# Reading a nanobody interface with Arc1, change by change

The starting design is a 121-residue nanobody, modelled against Activity-regulated cytoskeleton associated protein 1 (Arc1) and sitting on a largely helical surface. Every structure and outcome here comes from prediction, with nothing measured at the bench.

Target sequence: SGSGKPAYQIYMEFFQNKQDDHDPIDTFVIQKRALLAQLPSGRHDEETELDLLFGLLNIKYRKHISRHSVHTFKDLLEQGRIIEHNNQED

Starting nanobody: EVQLVESGGGLVQPGGSLRLSCAASGRTSSALFFGWFRQAPGKGRELVASINTKNGEEYYPDSVEGRFTISRDNAKRMVYLQMNSLRAEDTAVYYCAALARSSSGRAKMYWGQGTQVTVSS

Modelled complex:
């Protein structure tokens, strides 16, 4: 199991790194979600997890994605992929 | 730490099916998730399926939901991707991936070498 770390260490690890300029949103989000999943079940609902993660996103996503338009991680990933697709076409 | 080897890629007609396999070895008990990503030429890697090892939660983007299914066989240390109703836009190199804790305790992403899937019309 991954339950050996106390919660405060999980939070420290979670907040340690913001999304780098070259880190795709899919990879970044799945890693952060997996860290949060190491916490006791039910500690955070999805809206809370989004609040915890949103400020860690690279500015190229945050300037185009409104926190108010995102209610699930599925929403976040879909919006993030649109931004990435538009940038890659250039 | 974690080694991942994909197999099962190939050439398939639109509407066809393929099953990809991923053999996992090493410190696999420390894995936090397993996933499948794909990368078409000139594009970034896109997550197409994942499964959380603690709670079993699965994720699929809309582009593949209903067509792709991830599964695990823990006894065999295998991760699978069942791909049905394949389309030309599914053509890509598919990578097995895991997030797992290294010996230092830090979570790291581990990647396989990739397997080519080609859907030709």
């Amino acid at each position: 199991s991954g339950s050996g770390k106390p919660a405060y260490q999980i939070y420290m690890e979670f907040f340690q790194n913001k999304q780098d300029d070259h880190d795709p949103i899919d990879t970044f989000v799945i890693q952060k979600r997996a860290l949060l999943a190491q916490l006791p079940s039910g500690r955070h609902d999805e809206e809370t997890e989004l609040d915890l993660l949103f400020g860690l996103l690279n500015i190229k996503y945050r300037k185009h994605i409104s926190r108010h338009s995102v209610h699930t991680f599925k929403d976040l990933l879909e919006q993030g992929r649109i931004i990435e697709h538009n940038n890659q076409e250039d | 730490e974690v080694q991942l080897v994909e197999s099962g890629g190939g050439l398939v007609q639109p509407g066809g099916s393929l099953r990809l396999s991923c053999a996992a070895s090493g410190r696999t008990s420390s894995a936090l998730f397993f996933g499948w990503f794909r990368q078409a030429p000139g594009k970034g890697r896109e997550l197409v399926a994942s499964i959380n090892t603690k709670n079993g939660e699965e994720y699929y983007p809309d582009s593949v939901e209903g067509r792709f299914t991830i599964s695990r066989d823990n006894a065999k240390r295998m991760v699978y991707l069942q791909m049905n109703s394949l389309r030309a836009e599914d053509t890509a190199v598919y990578y097995c991936a895991a997030l797992a804790r290294s010996s230092s305790g830090r979570a790291k992403m581990y990647w396989g070498q990739g397997t080519q899937v080609t859907v030709s019309s």

Residues are numbered sequentially along each chain, without an antibody numbering scheme. The nanobody's CDR1 loop lays Leu32 and Phe33 along the target helix bearing Ile30, Ala34 and Gln38. In CDR2, Lys54 hydrogen-bonds to the target backbone at Ala37, Gln38 and Leu39, while Tyr59 leans on target Lys74 and Leu77. CDR3 reaches target Lys5, Glu13, Thr27 and Gln31, and the framework meets target Asp26, Ile30 and Lys74.

All changes are in the nanobody. Each variant is built from, and compared with, the best design so far, called the working design.

## 1. What do Tyr59Ala and Leu99Thr do?

Predicted affinity decreases. Alanine gives up the contact that CDR2's Tyr59 made with target Lys74 and Leu77, and in CDR3, Thr99 touches target Ala34 instead of Gln31. Shrinking both side chains probably leaves too little surface buried.

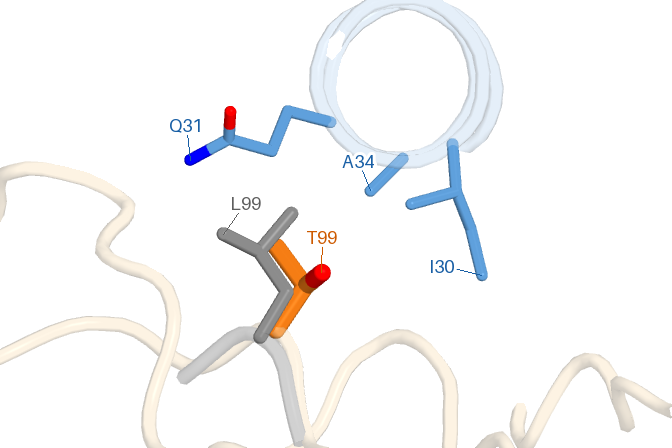
Leu99Thr near target Ile30, Gln31 and Ala34, with the old side chain gray, the new one orange and target residues blue. The close-ups each come from a single predicted structure, whose polar contacts are dashed; only those that persist from model to model count as bonds in the text.

## 2. How do Phe33Thr and Lys54Trp fare?

The variant ranks far lower, and it cannot be placed reliably on the target. Threonine has much less nonpolar surface than Phe33 offered to target Ile30 and Ala34. Tryptophan puts a bulky ring where a flexible lysine reached the target backbone. Either could be responsible.

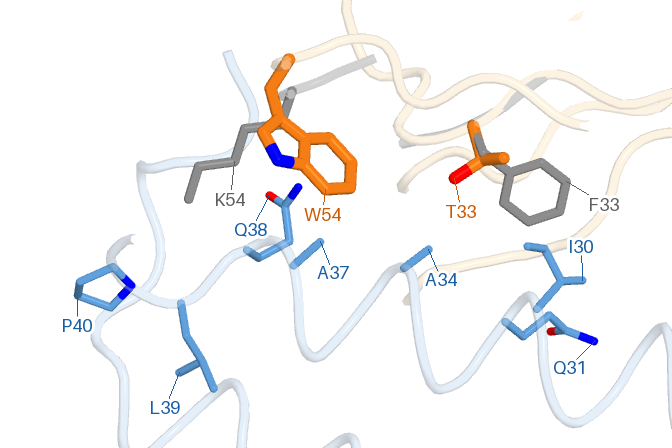
Lys54Trp and Phe33Thr laid onto the earlier design's pose, near target Ile30, Ala34, Ala37 and Gln38.

## 3. What about Glu57Lys with Arg106Leu?

This is a large predicted loss, leaving the binding mode uncertain. CDR2's Glu57 had no stable partner, and CDR3's Arg106 only grazed target Glu13 and Asn17, so the contacts explain little. Reversing one charge and removing another may upset longer-range attraction.

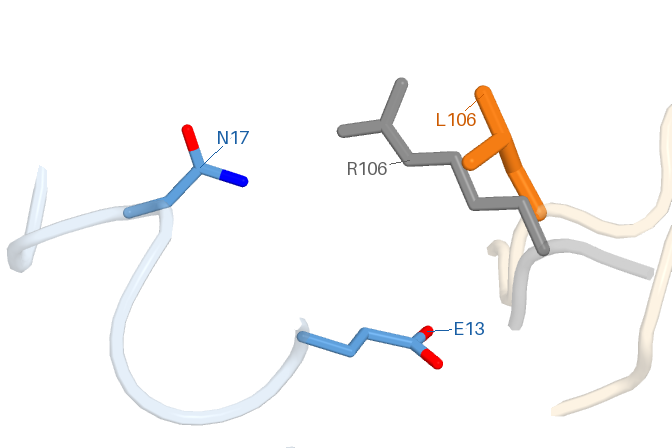
Arg106Leu near target Glu13 and Asn17.

## 4. What follows from Leu32Asp and Arg101Gly?

The pair is computed to be strongly unfavorable, and no dependable complex emerges. Aspartate brings a charge to where leucine rested on target Ala34 and Gln38, which is probably costly to bury. Glycine removes the CDR3 side chain that lay against target Lys5 and formed a salt bridge with Glu13.

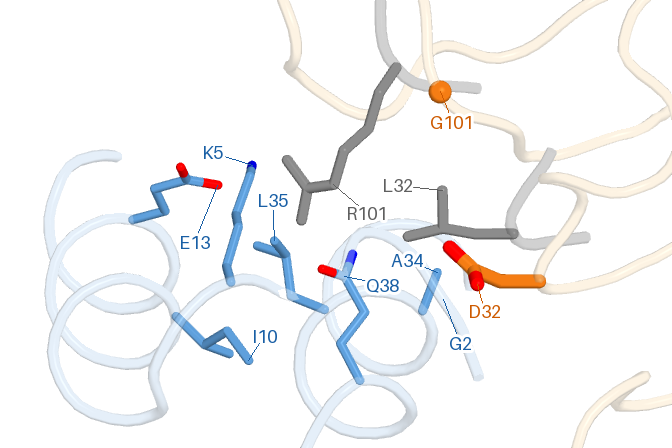
Arg101Gly and Leu32Asp near target Lys5, Glu13, Ala34 and Gln38.

## 5. How do Lys54Arg and Met109Leu compare?

Predicted affinity decreases sharply, and the pose becomes doubtful. Arginine keeps the charge of Lys54 but has a broader tip. Leucine is branched where CDR3's flexible Met109 fitted against target Thr27 and Gln31. Shape may matter, though the contacts offer no clear cause.

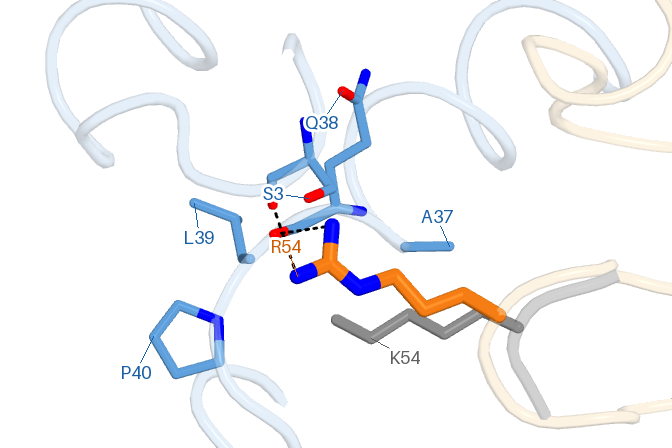
Lys54Arg near target Ala37, Gln38 and Leu39.

## 6. What happens with Phe33Thr and Ser50Lys?

The variant ranks far lower, with no trustworthy placement. The Phe33 ring again disappears from target Ile30 and Ala34, while CDR2's small Ser50, which brushed Ile30, becomes long and charged. Both changes plausibly suit this nonpolar patch poorly.

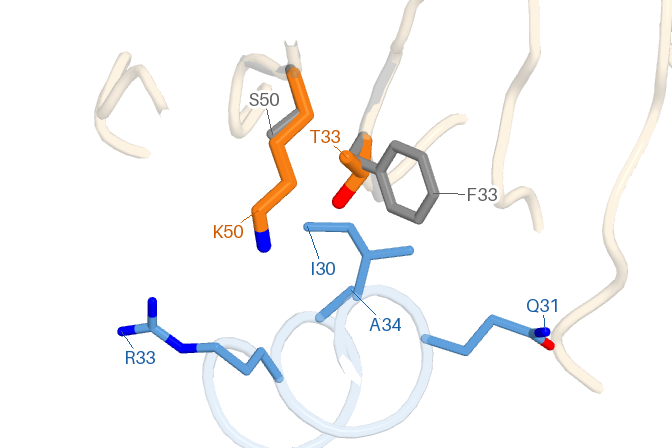
Phe33Thr and Ser50Lys laid onto the earlier design's pose, near target Ile30, Arg33 and Ala34.

## 7. Where do Lys54Ala and Ala107Ser lead?

They are predicted to be highly deleterious, and the docking is unresolved. Alanine cannot make the side-chain hydrogen bonds of Lys54. CDR3's Ala107 bonded to target Glu13 through its backbone, which serine could also do in principle. The pairing leaves open which change matters.

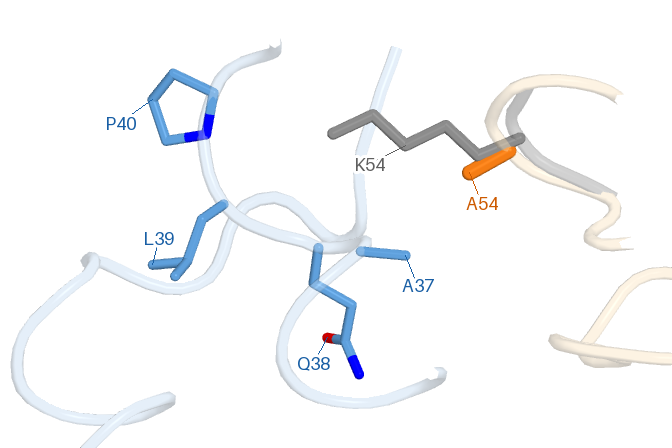
Lys54Ala near target Ala37, Gln38 and Leu39.

## 8. What is the effect of Ser50Met and Tyr59Phe?

The result is a predicted loss. Met50 settles against target Ile30, and Phe59 adds target Phe73 to its contacts with Lys74 and Leu77. However, nanobody Phe33 leaves Ile30, and Lys54 loses its bond to the target's Gln38 backbone. The larger methionine may be displacing a useful neighbor.

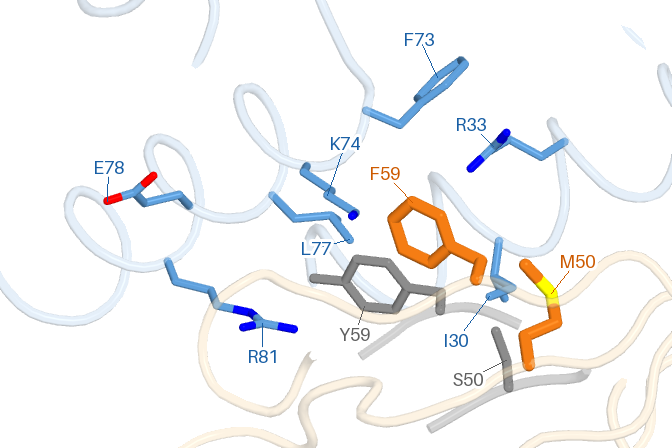
Tyr59Phe and Ser50Met near target Ile30, Phe73, Lys74 and Leu77.

## 9. How do Arg101Trp and Lys108Arg fare?

Predicted affinity increases, and this variant becomes the working design. Arg101 paired with target Glu13 but sat close to the like-charged Lys5. Tryptophan lies against both and also reaches the nonpolar Ile10 and Leu35. Position 108, also in CDR3, has no stable contact before or after, so the ring is the likelier cause, although it is not tested alone.

Elsewhere, nanobody Tyr59 gains a hydrogen bond to target Asp26, while Tyr59 and Glu65 let go of target Lys74.

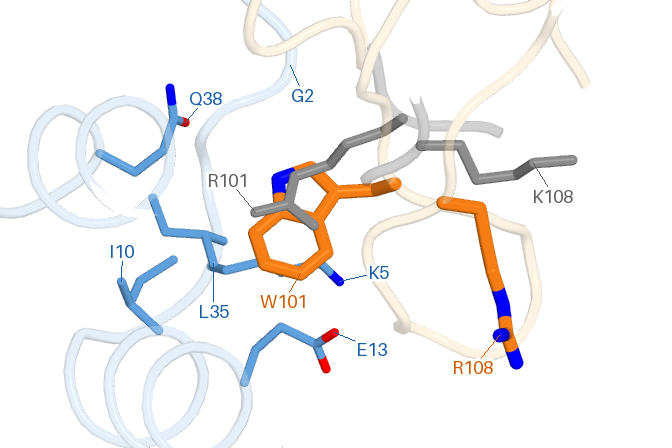
Arg101Trp and Lys108Arg, with target Lys5, Ile10, Glu13 and Leu35.

## 10. What do Leu32Gln and Phe33Met do?

The variant ranks far lower, and its position on the target is uncertain. In the working design, Leu32 touches target Ala34, Leu35 and Gln38, and Phe33 covers Ile30 and Gln31. A polar amide and a flexible chain probably match this helix less well than leucine and a rigid ring.

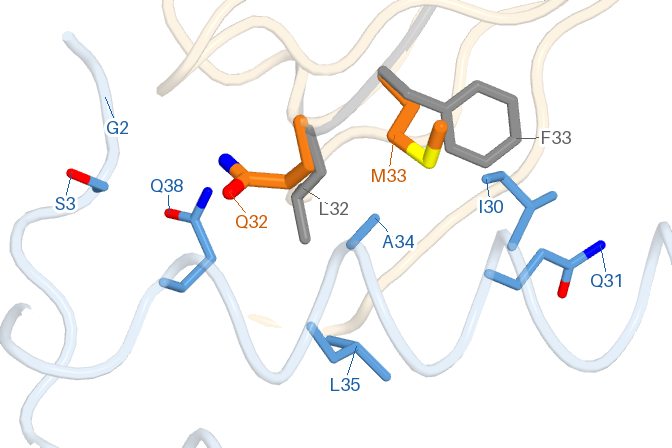
Phe33Met and Leu32Gln laid onto the earlier design's pose, near target Ile30, Gln31, Leu35 and Gln38.

## 11. What about Glu57Arg with Arg106Gln?

A large predicted loss follows, with no reliable complex. By now Glu57 forms a salt bridge with target Arg33, and Arg106 forms one with target Glu13 while touching Gln16. The changes remove both pairings and would set arginine against arginine, a likely source of repulsion.

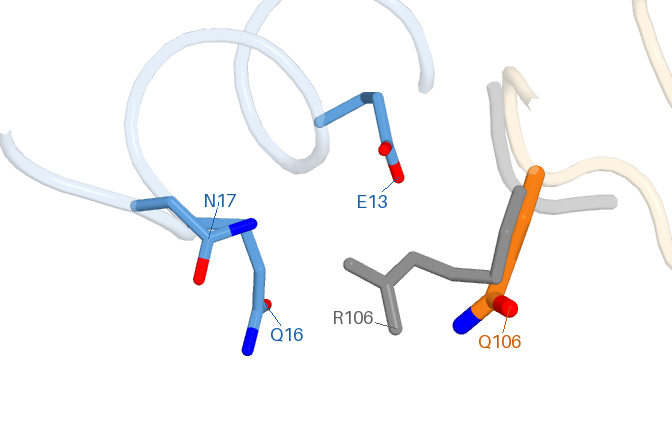
Arg106Gln laid onto the earlier design's pose, near target Glu13, Gln16 and Asn17.

## 12. How do Trp101Arg and Ala107Tyr compare?

They are computed to be very unfavorable, and the pose is unsettled. Restoring arginine removes the ring from target Ile10 and Leu35. Yet the starting design docked with Arg101, so tyrosine may add trouble by crowding the place where Ala107 sits close against target Glu13.

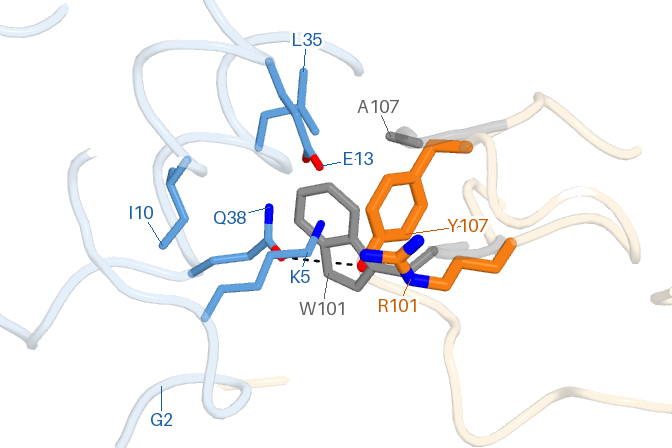
Trp101Arg and Ala107Tyr, with target Lys5, Ile10, Glu13 and Leu35.

## 13. What follows from Tyr59Asn and Trp101Asp?

Predicted affinity decreases steeply, and no placement is convincing. Tyr59 was hydrogen-bonded to target Asp26 and Arg81 and resting on Ile30 and Leu77, a span probably too long for asparagine. Asp101 would replace the broad ring with a negative charge near target Glu13.

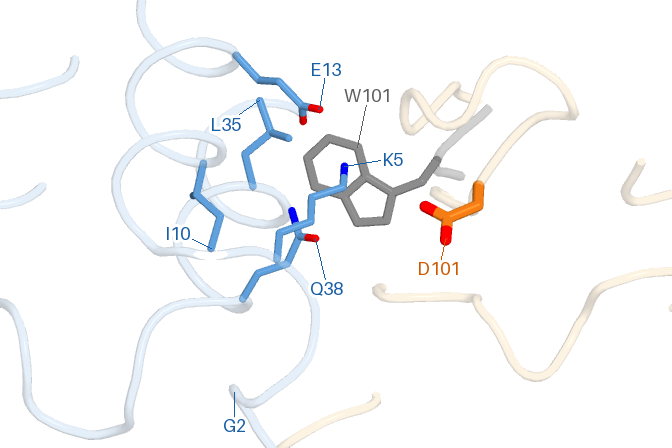
Trp101Asp near target Lys5, Ile10, Glu13 and Leu35.

## 14. What happens with Gly105Lys and Met109Lys?

The pair ranks far lower and leaves the binding mode in doubt. CDR3's Gly105 only skimmed target Lys5 and Glu13, and Met109 lay against target Gln31. Lysine at 105 could repel Lys5 or strain the loop, while lysine at 109 brings charge to an uncharged contact.

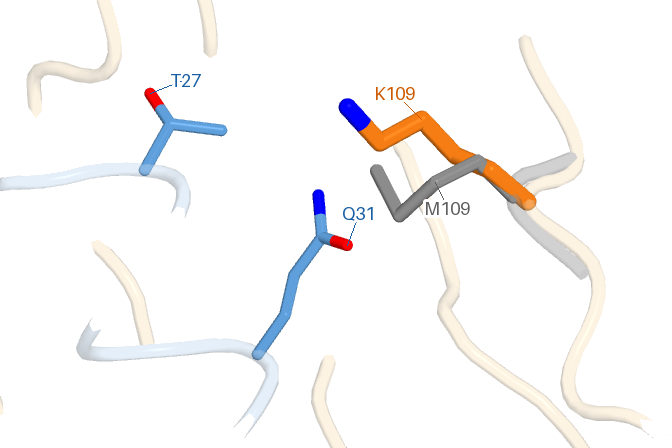
Met109Lys laid onto the earlier design's pose, near target Thr27 and Gln31.

## 15. Where do Ser50Pro and Asn55Tyr lead?

They are predicted to be deleterious. Both CDR2 positions turn glancing contacts into fuller ones, Pro50 with target Ile30 and Tyr55 with target Ala37. Meanwhile nanobody Tyr59 loses its hold on target Asp26, and Leu32 leaves Ala34. Proline may distort the backbone that positions its neighbors.

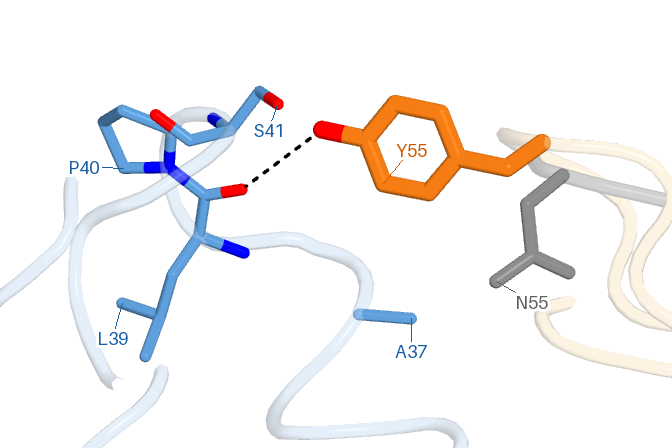
Asn55Tyr near target Ala37, Leu39 and Pro40.

## 16. What is the effect of Ser30Gln and Leu32Val?

This is a large predicted loss. Gln30 in CDR1 gains only a faint contact with target Ser3, and the shorter Val32 keeps target Ala34 and Gln38 but misses Leu35. Nanobody Glu57 also loses its salt bridge to target Arg33. These losses may contribute, but do not clearly account for so large a drop.

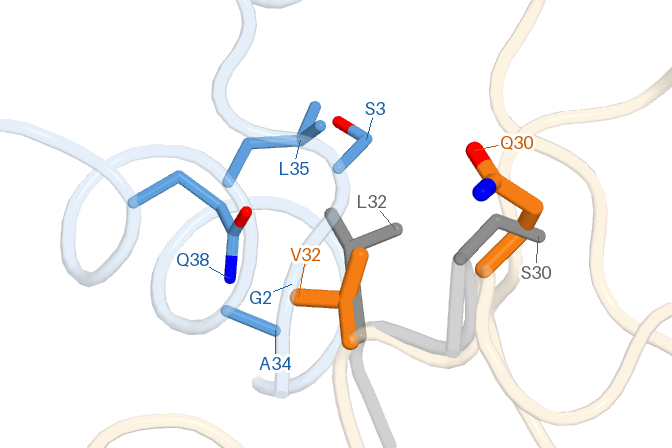
Leu32Val and Ser30Gln near target Ser3, Ala34, Leu35 and Gln38.

## 17. How do Asn52Ile and Lys54Ala fare?

The pair is computed to be favorable and becomes the working design. CDR2's Asn52 hardly met target Ala34 and Ala37, whereas isoleucine nestles against Ile30, Arg33 and Ala34. Ala54 trades a hydrogen bond to the target's Ala37 backbone for nonpolar contact with that residue, and nanobody Ser50 now presses on Ile30.

Nonpolar side chains appear to suit this helix face. Lys54Ala also featured in variant 7, so its effect seems to depend on the accompanying change or the surrounding design.

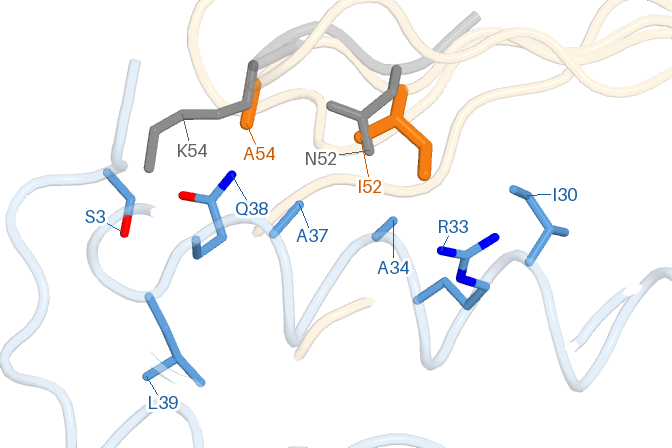
Asn52Ile and Lys54Ala near target Ile30, Arg33, Ala34 and Ala37.

## 18. What do Trp101Asn and Gly105Tyr do?

Predicted affinity decreases. Asn101 hydrogen-bonds to target Lys5 and Gln38, and the Tyr105 backbone also bonds to Lys5. However, the ring's contacts with target Ser3, Ile10, Glu13 and Leu35 vanish, as does the salt bridge from nanobody Arg106 to Glu13. The new polar bonds apparently fail to compensate.

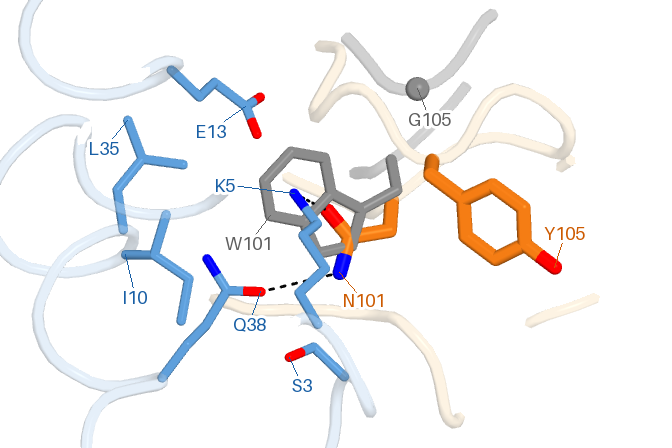
Trp101Asn and Gly105Tyr near target Lys5, Ile10, Glu13, Leu35 and Gln38.

## 19. What about Leu32Val with Leu99Ile?

The variant ranks lower. Val32 again falls short of target Leu35. Ile99 keeps target Gln31 and adds Ile30, but nanobody Phe33 loses Gln31 and Ala34, and Ser50 loses Ile30. Side chains that branch near the backbone may disturb this closely fitted cluster.

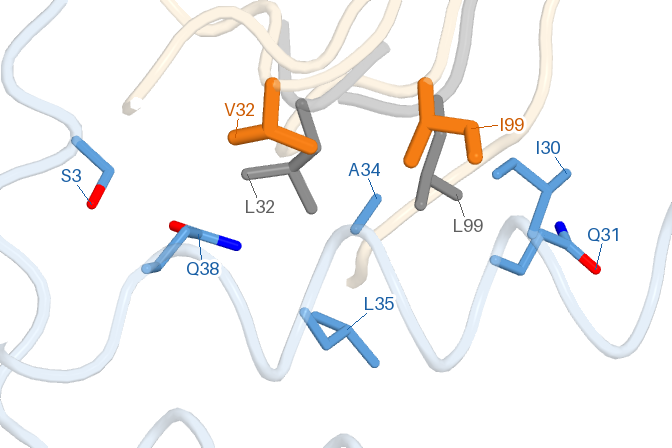
Leu32Val and Leu99Ile near target Ile30, Gln31, Leu35 and Gln38.

## What the target wants from a binder

The best design overall is variant 17, carrying Asn52Ile, Lys54Ala, Arg101Trp and Lys108Arg. It ranks far higher than the start, and its interface is predicted with confidence.

Final nanobody: EVQLVESGGGLVQPGGSLRLSCAASGRTSSALFFGWFRQAPGKGRELVASIITANGEEYYPDSVEGRFTISRDNAKRMVYLQMNSLRAEDTAVYYCAALAWSSSGRARMYWGQGTQVTVSS

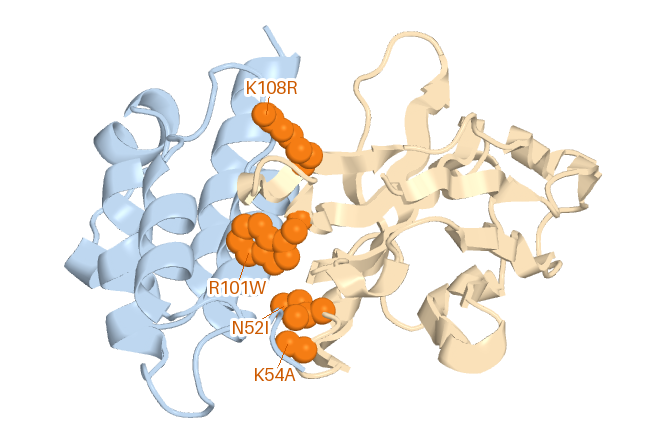
The final complex, with the target pale blue, the nanobody pale orange and side chains that differ from the start as orange spheres.

Because the changes came in pairs, single-position preferences are inferences. The predictions favor nonpolar cover for the target helix from Ile30 to Gln38. The nanobody supplies this with leucine at 32 and 99, an aromatic ring at 33, methionine at 109, and Ile52 paired with a small Ala54. They also favor a large ring at 101, spanning target Lys5, Ile10, Glu13 and Leu35.

Around this core, the favored side chains complement the target's charges: an acid at 57 for Arg33, an arginine at 106 for Glu13, and a tyrosine at 59 bonding to Asp26 and Arg81. Positions 50, 105 and 107 appear best left small.

The predictions argue against shortening Leu32, replacing the rings at 33, 59 or 101, putting new charges on nonpolar contacts, and reversing the charge at 57. An added contact is also a poor guide by itself, since several variants gain one while their neighbors lose their hold.